Engineer: This site on methylglyoxal synthase is largely helical, with small hydrophobic side chains among charged ones. How does an antibody Fv cover the first kind while accommodating the second?

The target is: MPPKPRIALIAHDHKKDDIVAFAARHRAFLSQCELLATGTTGGRLIDEVGLDVTRMLSGPWGGDLQIGAQLAEGRVSAVVFLRDPMTPQPHEPDINALVRACDVHNVPCATNVASAELLLAGLARENGAAQAG

The starting design is: VH: QLQLQESGPGLVKPSETLTLTCTVSGGSVSISNVAWVWIRQPPGKGLEWIGHIFSSGITLYNPSLKSRVTVSVDTSKNQFSLKLNSVAATDTALYYCARDNLRDGGDALDIWGQGTLVTVSS VL: QSALTQPASVSGSPGQSITISCTGTSSDVLSYDLVSWYQQHPGKAPELMIYKVSNRPSGVSDRFSGSKSGNTASLTISGLQAEDEADYYCSSYTGLNQLVFGGGTKLTVL

Co-folded model of the target and the binder:
Amino acid sequence: MPPKPRIALIAHDHKKDDIVAFAARHRAFLSQCELLATGTTGGRLIDEVGLDVTRMLSGPWGGDLQIGAQLAEGRVSAVVFLRDPMTPQPHEPDINALVRACDVHNVPCATNVASAELLLAGLARENGAAQAG
Amino acid sequence: QLQLQESGPGLVKPSETLTLTCTVSGGSVSISNVAWVWIRQPPGKGLEWIGHIFSSGITLYNPSLKSRVTVSVDTSKNQFSLKLNSVAATDTALYYCARDNLRDGGDALDIWGQGTLVTVSS
Amino acid sequence: QSALTQPASVSGSPGQSITISCTGTSSDVLSYDLVSWYQQHPGKAPELMIYKVSNRPSGVSDRFSGSKSGNTASLTISGLQAEDEADYYCSSYTGLNQLVFGGGTKLTVL
Repeated sequence: MPPKPRIALIAHDHKKDDIVAFAARHRAFLSQCELLATGTTGGRLIDEVGLDVTRMLSGPWGGDLQIGAQLAEGRVSAVVFLRDPMTPQPHEPDINALVRACDVHNVPCATNVASAELLLAGLARENGAAQAG
Repeated sequence: QLQLQESGPGLVKPSETLTLTCTVSGGSVSISNVAWVWIRQPPGKGLEWIGHIFSSGITLYNPSLKSRVTVSVDTSKNQFSLKLNSVAATDTALYYCARDNLRDGGDALDIWGQGTLVTVSS
Repeated sequence: QSALTQPASVSGSPGQSITISCTGTSSDVLSYDLVSWYQQHPGKAPELMIYKVSNRPSGVSDRFSGSKSGNTASLTISGLQAEDEADYYCSSYTGLNQLVFGGGTKLTVL
């Protein structure tokens, strides 16, 4: 069984600063997880937060679909996808497909920072209980 | 060989602002995969974390101090700084700057300055 | 009160082994393998002895070892020497990446 949670980190362009700040706050937990990210988000997480991240293509150009494939294979424990609700996105169908994939496969998906905070707190408790046993 | 040196006033009056600077030598304050840290130690007491600043500029602070503390970086001077507002006698301590090596260094404070004593007194 | 509890003092004789404990007062602390131990001699800055529970930095004697079980981390010093007399602090990170130190343990070598 995989002992490490696998977490996908995705952000719209206007939310990339927010996901970097979020990752810095949760660095202790995230450093013990397997991390997937879209290319530009992944680059910033590596460079600015010092996390070990597997980088996918950029979100608009297929990174969301790469993450969706891993979801479908049951390999993703949670998704943090910080969305800009105030600006329509050119790749909106891919975004909706990723959220729908989380729903189909019953994978937790947080689309704002408040939800992401609760999600990671829950994952940390579950991972801590498994590590202690 | 990277070294850290604290500087600032040794005496500060109550209600004033304490400003300390840490000078980084033998390396760059802008290096990625580190965080720059402030720690203090009241006389005869233990170590207390004050805050971090990451290469991204993101800061994290001890919740008990968060309302009074600011940590910042000055890349032109190769320094990072601590500002603590509204000091009181309980802020009397030996203040250290340190490096947190984030990757491959174990998220541990592997380099420390020598410390500078700050006394808060009328 | 620190979220990491250490005994106030421990003592041992030269050549003995001693263990210093560090226990989390909540499940959030010590949930991660980010435990460090620092040695501080009087008048000097702390020095990193152990990181990530059990790793030694270059230059630290193999007489120093670390472990963690459940919510307790331990520093063990074997072959105790007079120079080991110092204050020892454990540290870890919370889930919100806040650095926490134990209250410190004074080691006396008799």

Analyst: Every structure and outcome here is computed, with no experiment behind it. Numbering is sequential along each chain. The heavy loops meet the target around Val20 to Arg27 and Asp47 to Gly50, and the light loops around Ala24 to Gln32. Each trial starts from the best design so far and is compared with it.

Engineer: Will heavy Gly106 to Arg let the binder engage the target more strongly?

Analyst: No, less strongly, by prediction. This CDR-H3 glycine has no steady target contact, and the variant has no reliable pose, so contacts don't explain the loss.

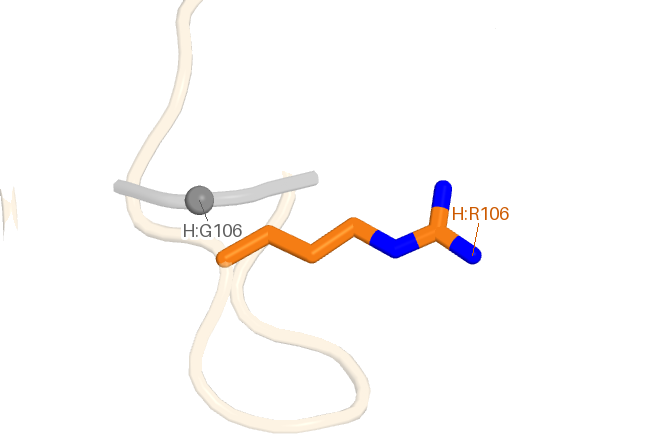
Heavy Gly106 to Arg, old side chain gray and new orange, with no target residue (blue in other close-ups) near enough to draw. Only one of the repeated predictions is pictured each time, with dashes for its possible hydrogen bonds; the text goes by what most predictions agree on, which may be fewer bonds.

Engineer: If heavy Leu102 to Asn were made, would binding suffer?

Analyst: Yes, predicted binding suffers badly. In CDR-H3, the leucine rests against target Arg27 and hydrogen-bonds to it through its own backbone. With asparagine, no convincing pose emerges. A polar amide probably replaces that hydrocarbon packing poorly.

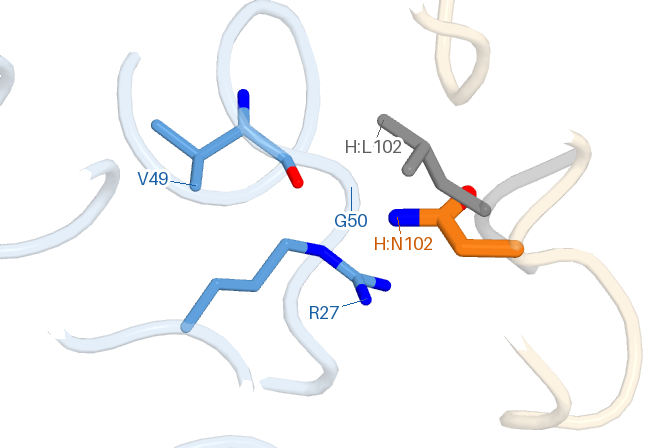
Heavy Leu102 to Asn, overlaid on the earlier pose, with target Arg27, Val49 and Gly50.

Engineer: What's the effect of heavy Ile58 to Phe with light Tyr32 to His?

Analyst: Strongly negative, as modelled. Heavy Ile58 in CDR-H2 covers target Val20 and Ala21, while light Tyr32 in CDR-L1 lies across target Ala28, Phe29 and Gln32. The variant cannot be placed confidently. Phenylalanine may crowd its spot, or histidine may cover too little.

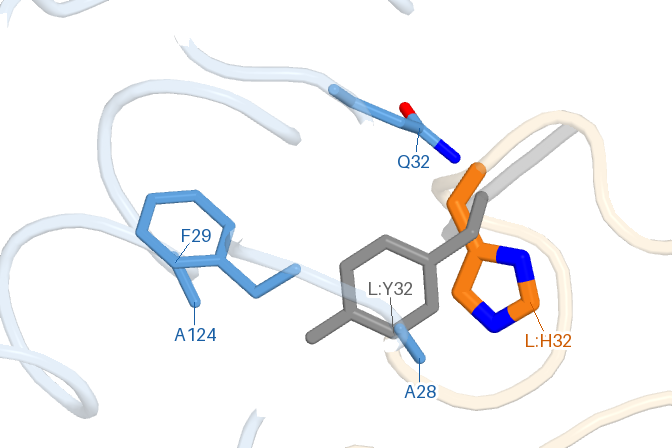
Light Tyr32 to His, overlaid on the earlier pose, with target Ala28, Phe29 and Gln32.

Engineer: Weaker or stronger: heavy Leu60 to Phe with light Thr94 to Pro?

Analyst: Much weaker, in the prediction. Heavy Leu60 in CDR-H2 leans on target Arg25, and light Thr94 in CDR-L3 grazes target Ala28. The new pose is uncertain. Either the ring's bulk or proline's backbone constraint could be responsible.

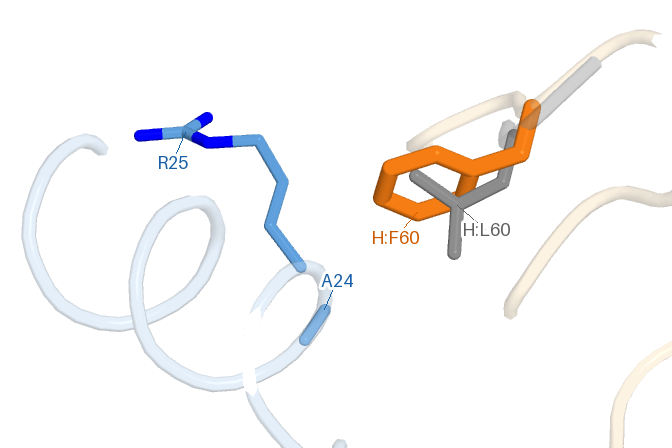
Heavy Leu60 to Phe, with target Ala24 and Arg25.

Engineer: Any benefit from heavy Ile58 to Ser with light Tyr32 to Asp?

Analyst: None, the pair is a large predicted liability, with no dependable pose. Small polar side chains presumably cannot cover target Val20 and Ala21, or Ala28 and Phe29, as the originals do. Each edit's share is unknown.

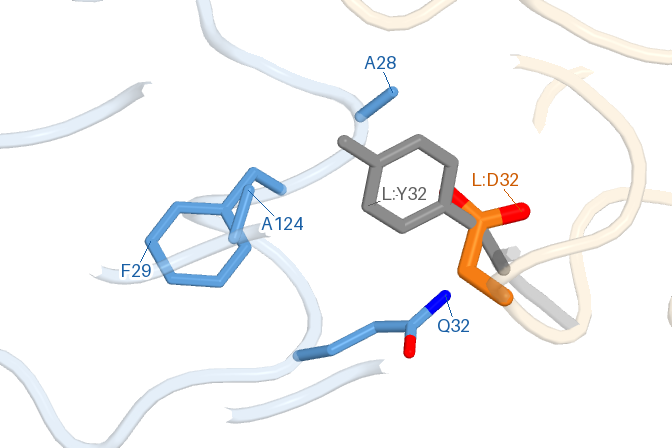
Light Tyr32 to Asp, overlaid on the earlier pose, with target Ala28, Phe29 and Gln32.

Engineer: Does heavy Asn33 to Arg impair binding?

Analyst: No, it greatly improves predicted binding and is carried forward. The CDR-H1 asparagine only skims target Ile46, Asp47 and Gly50. Arginine packs against Ile46 and forms a backbone-to-backbone hydrogen bond with Asp47. The backbone of heavy Gly106 also gains a hydrogen bond to target Arg27. No new salt bridge appears, so the long side chain may help mainly by seating the loop.

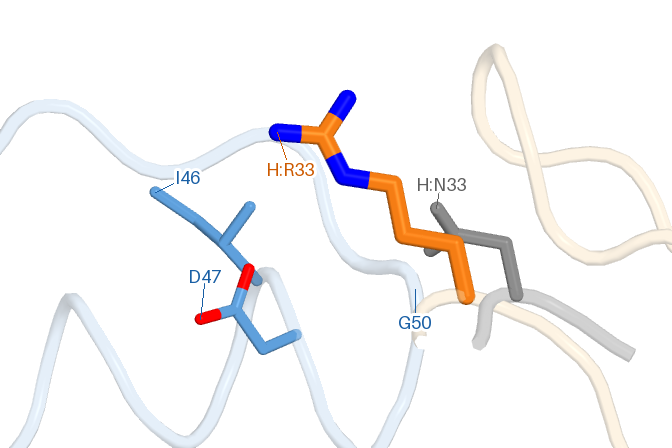
Heavy Asn33 to Arg, with target Ile46, Asp47 and Gly50.

Engineer: Will heavy Arg33 to Val with light Tyr32 to Leu give a stronger hold?

Analyst: No, a far weaker one is expected, and the pose is unresolved. Valine may not reach target Ile46 as arginine does, and leucine lacks the flat ring that lies against target Ala28 and Phe29. Either could matter.

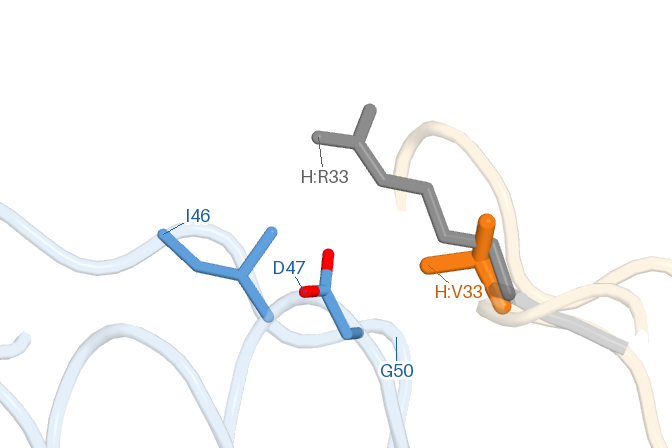
Heavy Arg33 to Val, overlaid on the earlier pose, with target Ile46, Asp47 and Gly50.

Engineer: Would binding suffer with light Tyr32 to Pro alone?

Analyst: Yes, severely, by prediction. With no trustworthy pose after a single edit, this position evidently matters in itself. Proline removes the ring spanning target Ala28, Phe29 and Gln32, and may also distort the loop.

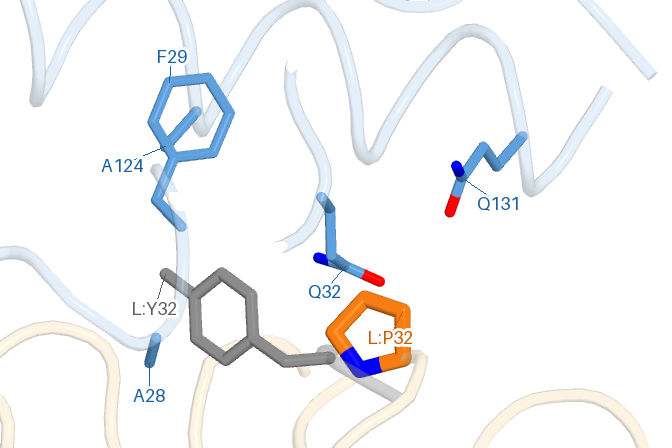
Light Tyr32 to Pro, overlaid on the earlier pose, with target Ala28, Phe29 and Gln32.

Engineer: What's the effect of heavy Ile58 to Leu with light Asn97 to Ser?

Analyst: Neutral, as computed, so neither is kept. Leucine holds target Ala21 but loses Val20. In CDR-L3, asparagine hydrogen-bonds to the backbone of target Ala24 and sits against Arg27. Serine bonds to the backbones of target Ala24, Arg25, Arg27 and Ala28, and packs against Arg25. Gains and losses may cancel, or the added bonds may merely replace bonds to water.

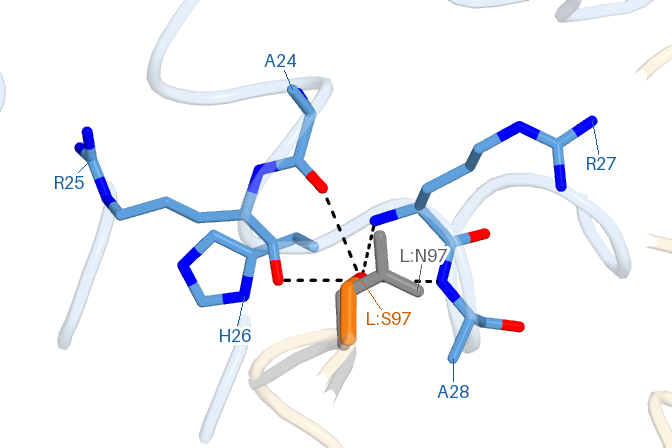
Light Asn97 to Ser, with target Ala24 through Ala28.

Engineer: Weaker or stronger with light Tyr93 to Ala?

Analyst: Weaker, as modelled. Both residues only brush target Ala28, so direct contacts don't account for it. The ring might support the shape of CDR-L3.

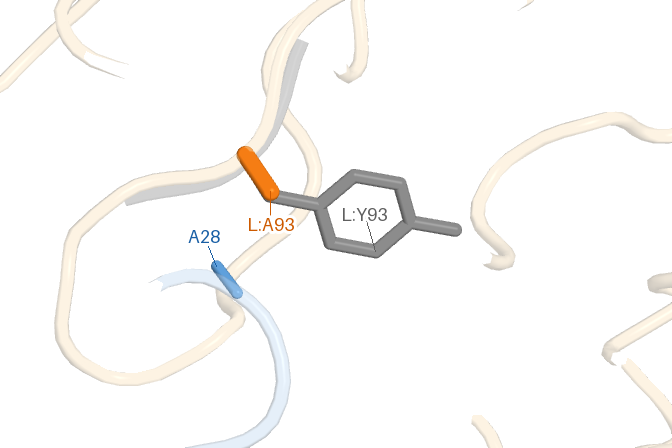
Light Tyr93 to Ala, with target Ala28.

Engineer: Any binding benefit from heavy Ser55 to Lys?

Analyst: Yes, a predicted benefit, and it joins heavy Arg33 in the best design so far. The CDR-H2 serine scarcely reaches target Asp47 and Glu48. Lysine, longer and positively charged, forms a salt bridge with Asp47, which likely explains the gain. Heavy Ser32 also shifts from packing against that aspartate to hydrogen-bonding with it.

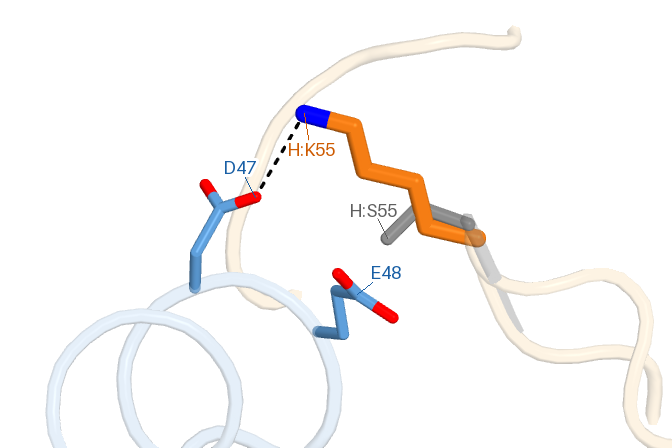
Heavy Ser55 to Lys, with target Asp47 and Glu48.

Engineer: Does light Ser31 to Glu impair binding?

Analyst: Yes, predicted binding is impaired. This CDR-L1 position trades a glancing contact with target Gln131 for equally faint ones with Ala124 and Gly128. Elsewhere, heavy Phe54 gains packing with target Arg27, and light Tyr93 with target Ala28. Light Asn97 loses its packing against target Arg27 and changes how it bonds to the Arg25 backbone. These mixed shifts offer no clear cause.

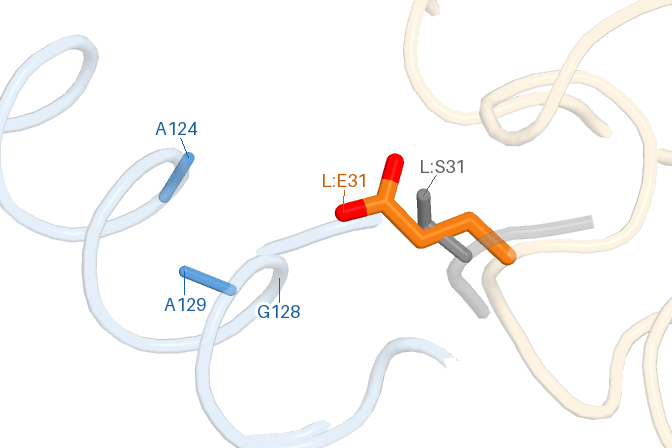
Light Ser31 to Glu, with target Ala124, Gly128 and Ala129.

Engineer: Will heavy Lys55 to Gln with light Tyr32 to Arg engage the target more strongly?

Analyst: No, far less strongly, by prediction, and without a credible pose. Neutral glutamine cannot keep the salt bridge to target Asp47, and arginine puts a flexible, charged chain where a ring meets target Ala28 and Phe29. Both could contribute.

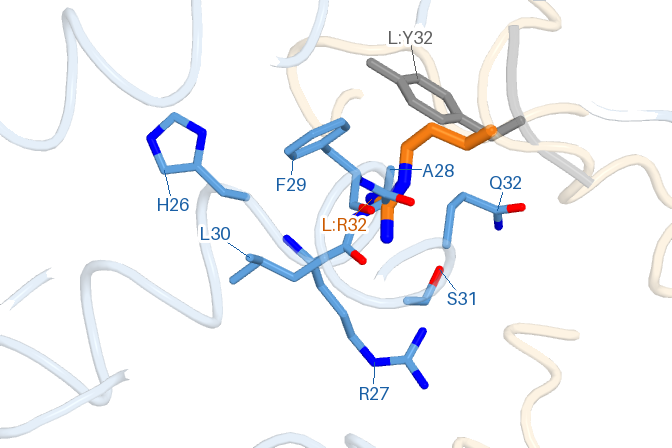
Light Tyr32 to Arg, overlaid on the earlier pose, with target His26 through Gln32.

Engineer: Would binding suffer with heavy Ser56 to Gly and heavy Asp107 to Gly?

Analyst: No, it is actually predicted to improve, and both are kept. Heavy position 56 in CDR-H2 gives up packing against target Glu48, and position 107 in CDR-H3 loses its salt bridge to target Arg27; the glycines hardly touch those residues. Heavy Ile58 also loses target Val20. However, heavy Arg33 now packs against target Gly50, and heavy Lys55 against target Glu48. Glycine may let the loops settle differently, but neither edit can be credited alone.

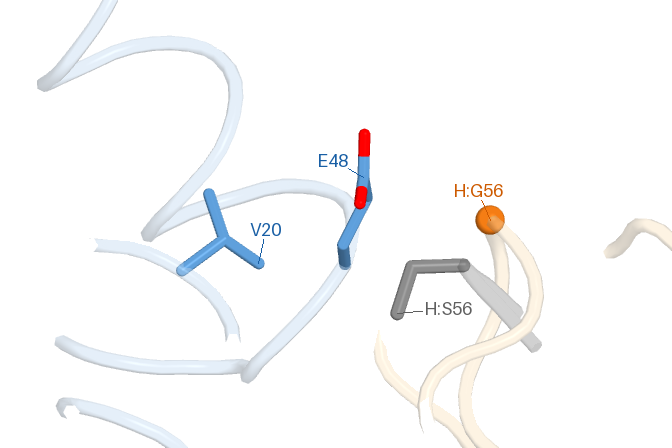
Heavy Ser56 to Gly, with target Val20 and Glu48.

Engineer: What's the effect of heavy Lys55 to Ser with heavy Gly106 to Arg?

Analyst: Neutral in the prediction, so neither is adopted. Serine loses the salt bridge to target Asp47 and most contact with Asp47 and Glu48, while heavy Arg106 keeps glycine's backbone hydrogen bond to target Arg27. Heavy Ser32 reverts from hydrogen bonding to packing at target Asp47, and heavy Arg33 loses its packing against target Gly50. The new arginine may offset these losses, though the contacts don't show how.

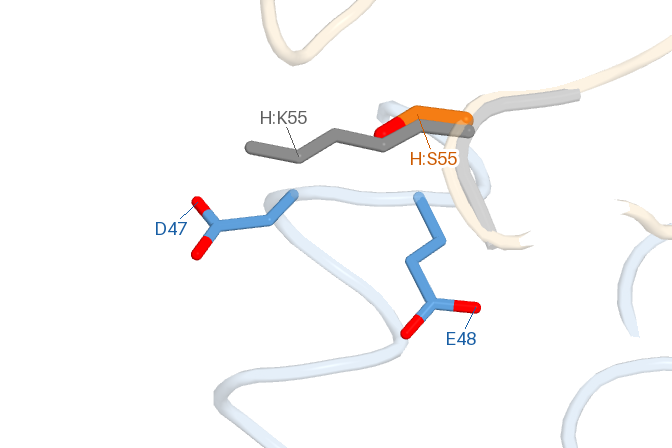
Heavy Lys55 to Ser, with target Asp47 and Glu48.

Engineer: Which design ranks best overall?

Analyst: The one with heavy Asn33 to Arg, Ser55 to Lys, Ser56 to Gly and Asp107 to Gly. Its predicted interface is confident and far better than the starting one.

Its sequence is: VH: QLQLQESGPGLVKPSETLTLTCTVSGGSVSISRVAWVWIRQPPGKGLEWIGHIFKGGITLYNPSLKSRVTVSVDTSKNQFSLKLNSVAATDTALYYCARDNLRDGGGALDIWGQGTLVTVSS VL: QSALTQPASVSGSPGQSITISCTGTSSDVLSYDLVSWYQQHPGKAPELMIYKVSNRPSGVSDRFSGSKSGNTASLTISGLQAEDEADYYCSSYTGLNQLVFGGGTKLTVL

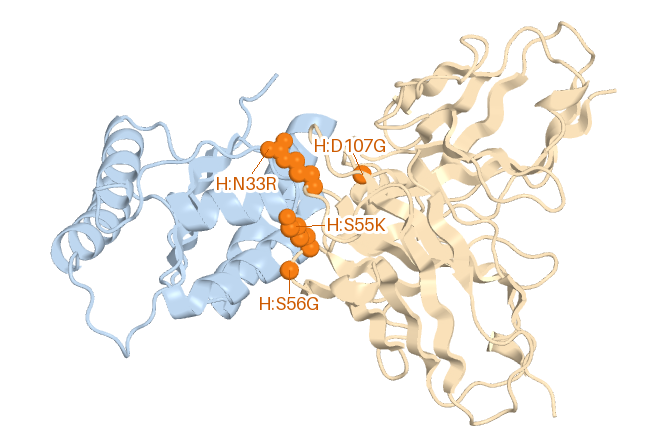
The whole final complex, target pale blue and binder pale orange, with side chains that differ from the start as orange spheres.

Engineer: What does this target want from a binder?

Analyst: Around target Ile46 to Gly50, the predictions favor long side chains: heavy Arg33 for packing and a backbone hydrogen bond, and heavy Lys55 for a salt bridge, with heavy Ser32 adding a hydrogen bond. Along target Ala21 to Gln32, they favor hydrophobic cover, most clearly from heavy Leu102 and aromatic light Tyr32. Heavy Phe54, Ile58 and Leu60 and light Leu34 complete that cover, while a small polar residue at light 97 bonds to the target backbone. Glycines at heavy 56 and 107 are favored as a pair, even at the cost of a salt bridge.

The predictions argue against replacing light Tyr32, putting asparagine at heavy 102, trimming light Tyr93 to alanine or placing glutamate at light 31. Phenylalanine at heavy 58 or 60, serine at heavy 58, valine at heavy 33 and proline at light 94 are also suspect, though each appears only alongside another edit.